# Side-chain changes in a minibinder against an ArsR family regulator

The target was an ArsR family transcriptional regulator from Pseudonocardiaceae.

Target sequence: MEERRNITDPKALRALAHPLRWKLIEFVGREGTATATQCAQETGESVANCSYHLNLLAKYDYVEQAEGGQGREKPWRLVHQGQSISDVGMDKESELAAQAASGAFLDYALAQIKERSLTAHLEPDEWRLVLGISNNTDYMTPAEVQEIVDTVRTLLDKFGERRADPSLRPEGSRPVTMLLSSTVAPQQP

Starting minibinder sequence: GKKFKAEIELNIPSESKSKSWDELAEELEDWRKFLEEYKKYMNKVSSEEFKKDAESIQRDAQEYRDTFERLRKKNNDDKPTLRIDLEFEEDN

Predicted structure:
């Protein structure tokens, strides 16, 4: 079973301080495998540029070339199921790198959410009724936050096998992106 | 034919050196090597693909400039400089 990567090395973290690299990780992970040409079609970037970024991601073990057909472009796949970034217990250099990587991810992810929200009215009603934005602020303990995060992660784990095996994808299924972000209001003196 | 020029200059004075600056320098050097390889490849692509390549490479240049500016702010140090000049031309 593939595991999520918890990234602590500052060089590896800084490699993620580029929104296109997050786009590539998301797309390759979503599809199980993807060629540089497929990445270019998805991202709107050139094949040459996607290949450059994929090779840079490979240098830091985020992706690897998958075994595949001869006489054609080899596909890429994620080395791990997903990426996790935490700055707890890191030295200052790693903490700053984690912040830069997280910032690039948020730039990519929020731009995507905004774009899709602006076109949400074009989707069929069956999708519009279950998609959306939900935002609450409630008083919680750290343990209560952790329980929610773990529950969501457990619920989502069952979809992981569908990435690698398209035959497991139900008819009518579509790629759904879910972002869970938790923040705590700053303490006042 | 197709022509591509790239000039990338990152100047980090010795008093400004840090690991984050060293890592940006290393990534820019990797990018410079990619651009040199691209110069060899560009004659094999169509005019349409060359234009798309140019747009993609210019977007990366802007991301490197933005990264540079974030590091300058974070370090509160105006001495480092970065210049990225890219020119793409195609003869008719």

All structures and binding outcomes described here were predicted by computation, and none was measured experimentally.

## Step 1: D30K

Following D30K, the complex with the target was predicted to be far less stable, and the starting design remained the running best. D30, on the binder's first helix, had formed a salt bridge with target K59, whereas the variant could not be placed reliably on the target. Reversing the charge probably turned an attraction into a repulsion between two lysines.

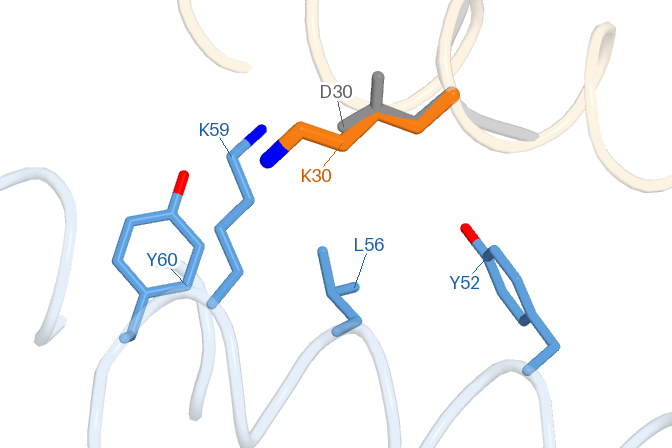
D30K laid onto the earlier design's pose, with the old side chain in gray, the new one in orange, and target Y52, L56, K59 and Y60 in blue. Each close-up shows one of several predicted models, with close polar atoms joined by dashes; the discussion ignores those that don't recur across predictions.

## Step 2: E63F

The computed verdict on E63F was an improved binder, which became the running best. On the second helix, the glutamate had rested against target H18 and P19, while the phenylalanine lay against A17 and H18. The glutamate had no salt bridge to lose, and an aromatic ring plausibly covered the alanine and histidine better than a carboxylate, which prefers to stay hydrated.

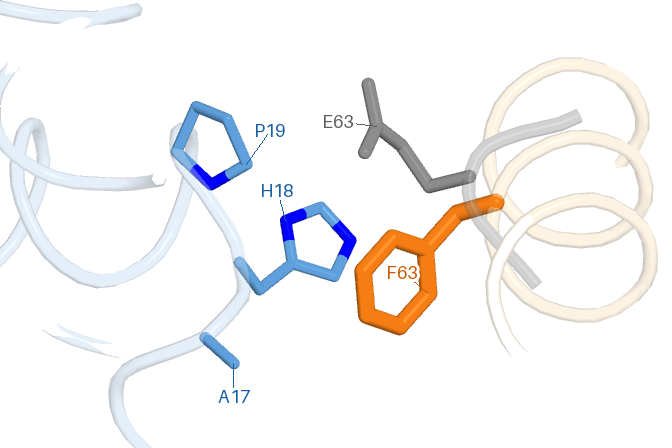
E63F with target A17, H18 and P19.

## Step 3: E27W

With E27W introduced into the running best, binding was expected to weaken greatly, and the change was dropped. E27, on the first helix, had paired with target R21 and packed against target L56. No dependable binding arrangement emerged for the tryptophan variant. Loss of the salt bridge was a likely cause, perhaps compounded by the bulk of the ring.

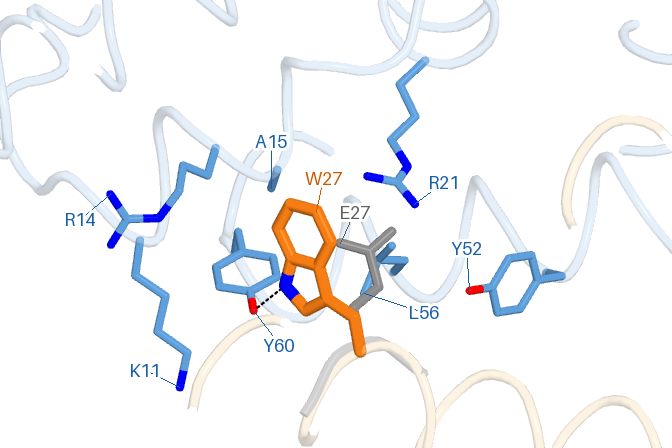
E27W with surrounding target residues, including R14, R21 and L56.

## Step 4: R70E

Once R70E was introduced, the modelled interaction strengthened, and the change was carried forward with E63F. Neither side chain at this second-helix position held a lasting contact with the target. Elsewhere, binder E26 and D30 gained packing against target K11 and L56, respectively, while binder K19 lost its salt bridge to target E93. Contacts at position 70 therefore did not explain the gain, although a more negative binder may have suited a site rich in lysine and arginine.

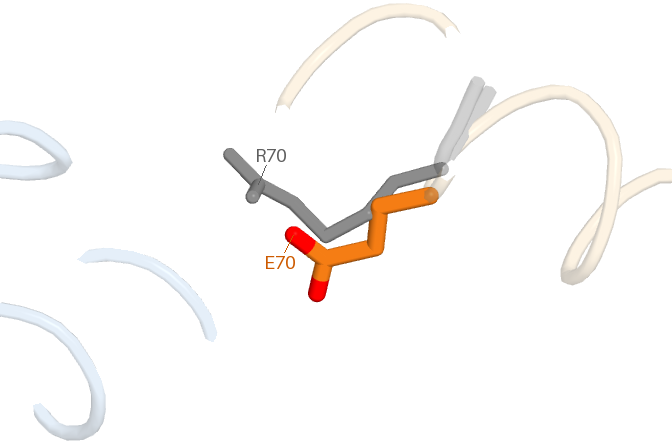
R70E, with no target residue near enough to be drawn.

## Step 5: K52Y

Binding was computed for K52Y, which hurt it severely, so the lysine stayed. Binder K52, on the second helix, had lain against E45 and S46 in a target loop; with tyrosine there, the binder's placement became uncertain. A flexible, positive side chain presumably suited the neighbourhood of that glutamate better than a rigid ring, even without a salt bridge.

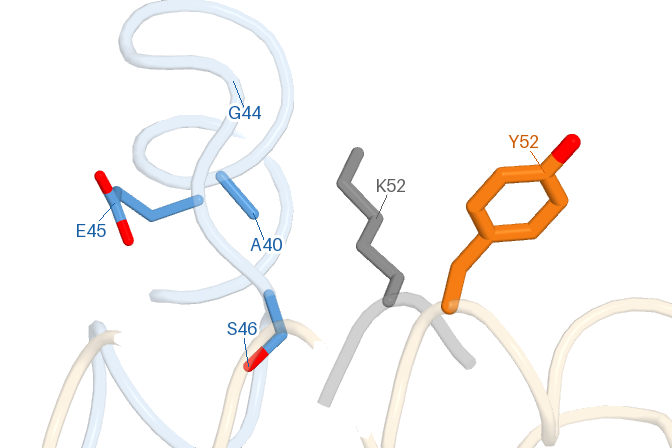
K52Y laid onto the earlier design's pose, beside target A40, G44, E45 and S46.

## Step 6: F34K

Following F34K, the predicted complex was much less stable, and the running best was unchanged. F34, on the first helix, had packed against target A48 and Y52. The variant gave no trustworthy pose from which to read new contacts. Lysine probably removed a well-matched nonpolar surface and put a charge where it would be poorly solvated.

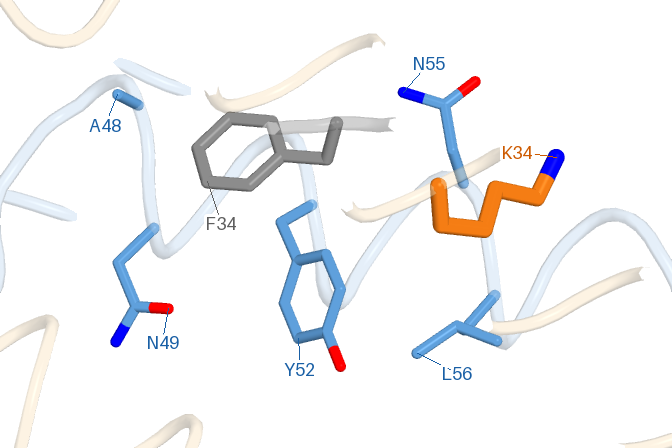
F34K with target A48, N49, Y52, N55 and L56.

## Step 7: D60N

The D60N variant was predicted to be a greatly impaired binder and was set aside. D60, on the second helix, had hydrogen-bonded to target H18, N49 and H53. Asparagine kept both histidines as partners but lost N49. The packing of binder E26 on target K11 and of binder D30 on target L56 also disappeared, although binder K19 regained its salt bridge with target E93. Because the two side chains are almost the same size, the result suggested that this polar cluster needed the charge and both accepting oxygens of a carboxylate.

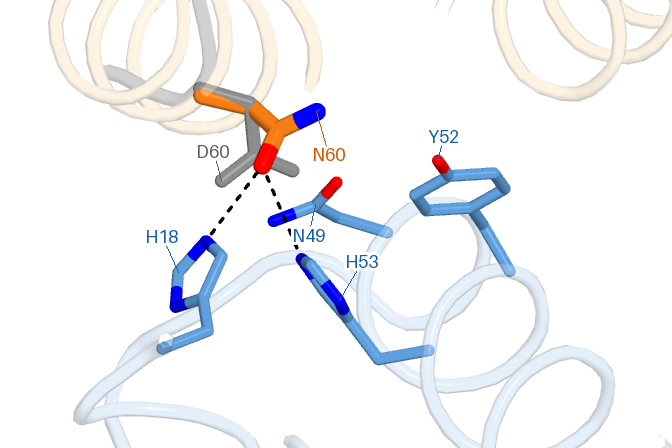
D60N with target H18, N49, Y52 and H53.

## Step 8: E27M

With E27M in the binder, binding was expected to weaken sharply, and the glutamate was retained. Methionine touched target R14 but kept neither the salt bridge to R21 nor the packing against L56. Since a slender, flexible side chain had fared badly just as tryptophan had, the missing charge seemed a better explanation than bulk alone.

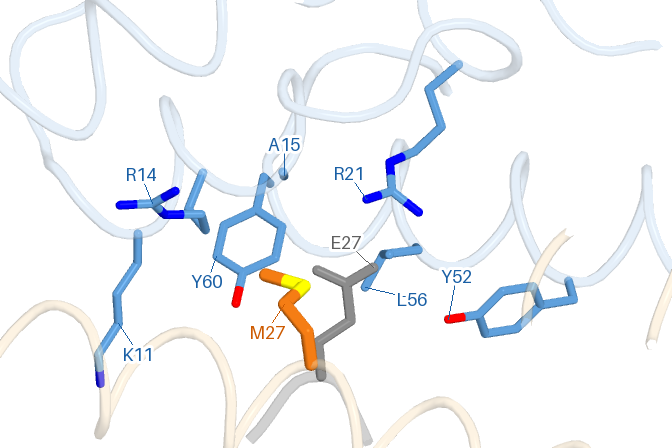
E27M with surrounding target residues, including R14, R21 and L56.

## Step 9: E23I

Once E23I was introduced, the predicted interaction grew stronger, and the change joined E63F and R70E in the running best. E23, on the first helix, had packed and formed a salt bridge with target R14, but it also sat near the like charge of target E93. Isoleucine lay against target P10, K11 and R14, and binder E70 took over the pairing with R14. The change plausibly relieved a repulsion and covered the proline and the aliphatic stems of the basic residues, without leaving the arginine unpaired.

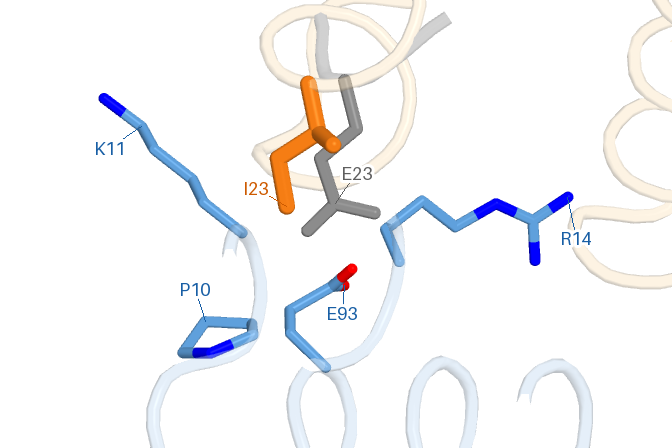
E23I with target P10, K11, R14 and E93.

## Step 10: R59K

Binding was modelled for R59K, which neither helped nor hurt appreciably and was not kept. Both arginine and lysine at this second-helix position formed a salt bridge with target E45, suggesting that either positive group could serve.

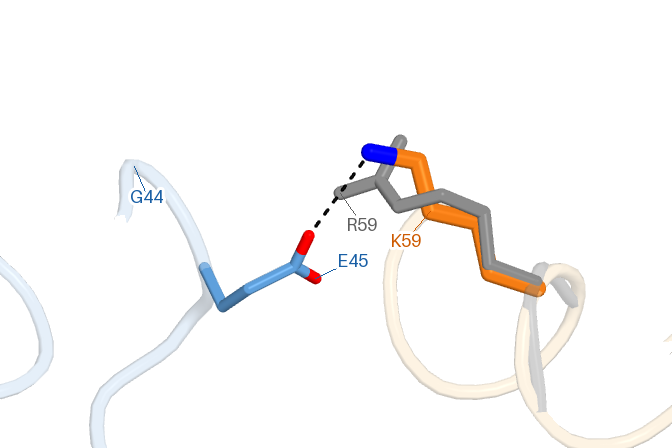
R59K with target G44 and E45.

## Step 11: K19L

Following K19L, the computed complex was about equally stable, and the running best stood. K19, on the first helix, had rested against target E93; leucine kept that contact and also reached target P10. The lysine had no salt bridge in the running best, which may explain why its charge was dispensable, and the added packing brought no evident benefit.

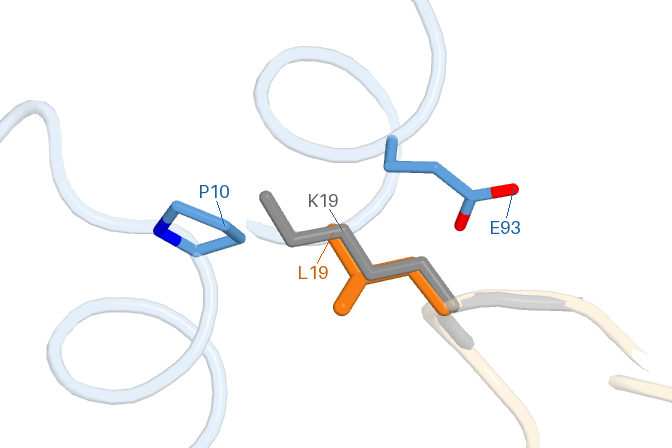
K19L with target P10 and E93.

## Step 12: Y38A

The prediction for Y38A was a roughly equivalent binder, and the change was not carried forward. Shortening this first-helix side chain removed its contact with target A48, but binder Y41 came to pack there instead. That replacement may have offset the loss, or the original contact may have contributed little.

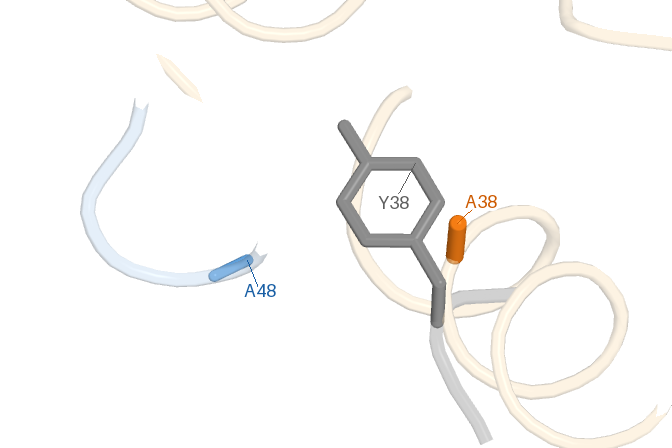
Y38A with target A48.

## Step 13: F63E

With F63E restoring the starting residue, binding was expected to weaken, so the phenylalanine remained. Glutamate still touched target H18 but not A17. Binder D60 gained packing against target H53, while the salt bridge between binder E70 and target R14 was lost. The result agreed with step 2 and supported the inference that this patch preferred a ring to a charge.

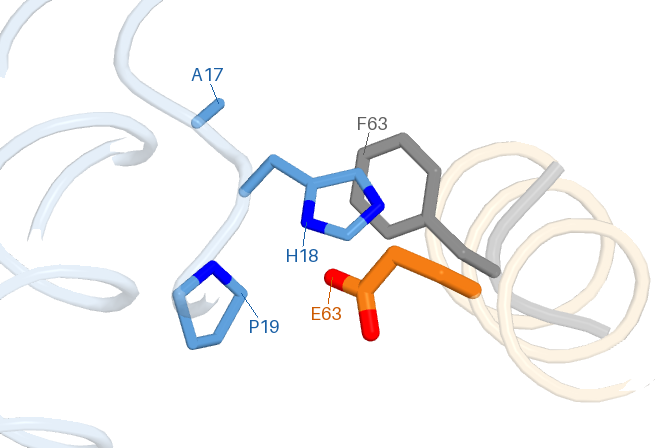
F63E with target A17, H18 and P19.

## Step 14: T67W

Once T67W was introduced, the modelled interaction persisted essentially unaltered, and the threonine was kept. T67, on the second helix, had only grazed target R14. Tryptophan packed against that arginine, and binder S20 gained a hydrogen bond to target E93. These contacts did not explain the absence of a gain.

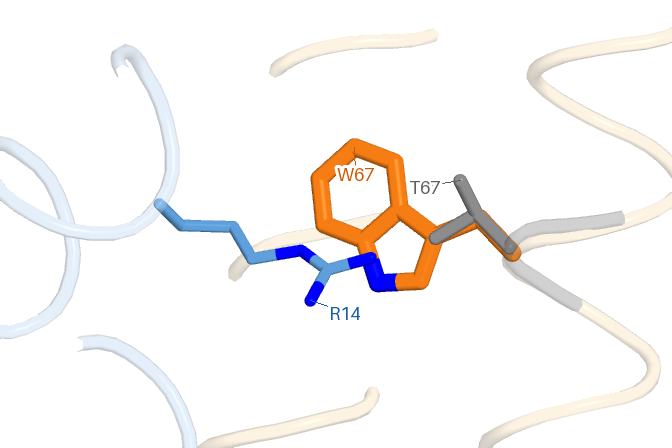
T67W with target R14.

## Step 15: E27W

Binding was computed again for E27W, now alongside E23I and R70E, and the change hurt it severely and was rejected. Tryptophan lay against target R14 and A15, giving up the glutamate's salt bridge to R21 and its packing on L56. Binder D30 also lost contact with target L56. As with methionine, new packing apparently could not replace the charge pair.

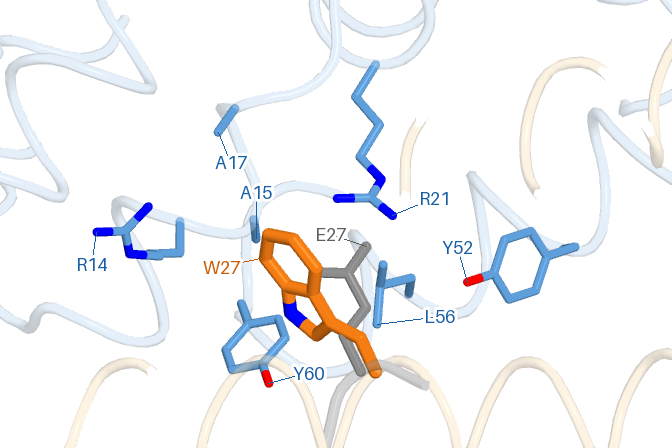
E27W with nearby target residues, including R14, A15, R21 and L56.

## The design carrying E23I, E63F and R70E

The overall best design combined E23I, E63F and R70E. It was predicted to bind far better than the starting design, and its interface was modelled with confidence.

Final sequence: GKKFKAEIELNIPSESKSKSWDILAEELEDWRKFLEEYKKYMNKVSSEEFKKDAESIQRDAQFYRDTFEELRKKNNDDKPTLRIDLEFEEDN

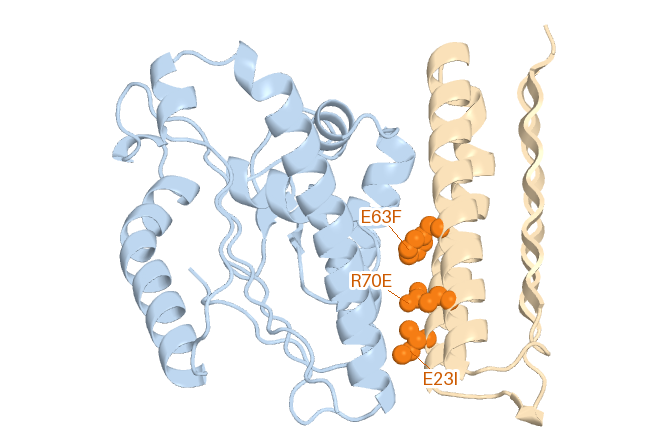
The whole final complex, with the target in pale blue, the binder in pale orange, and the changed binder side chains I23, F63 and E70 as orange spheres.

## What the predictions favored

On the binder's first helix, the predictions favored acidic side chains facing the target's basic ones, notably E27 opposite target R21 and D30 opposite target K59. On the second helix, they favored aspartate at position 60 among target H18, N49 and H53, and lysine over tyrosine at position 52 beside target E45 and S46. Glutamate was preferred to arginine at binder position 70, even before it paired with target R14.

Nonpolar side chains were favored around these polar contacts: binder I23 against target P10, K11 and R14, F34 against target A48 and Y52, and F63 against target A17 and H18. Binder positions 19, 38, 59 and 67 each tolerated the one alternative tried, without gain. Binder E26, W31, D53, S56 and Y64 also touched the target but were never varied, so their importance remained untested.

The changes to avoid, by these predictions, were neutralizing binder E27 or D60, reversing the charge of D30, placing tyrosine at position 52, and replacing F34 with lysine or F63 with glutamate.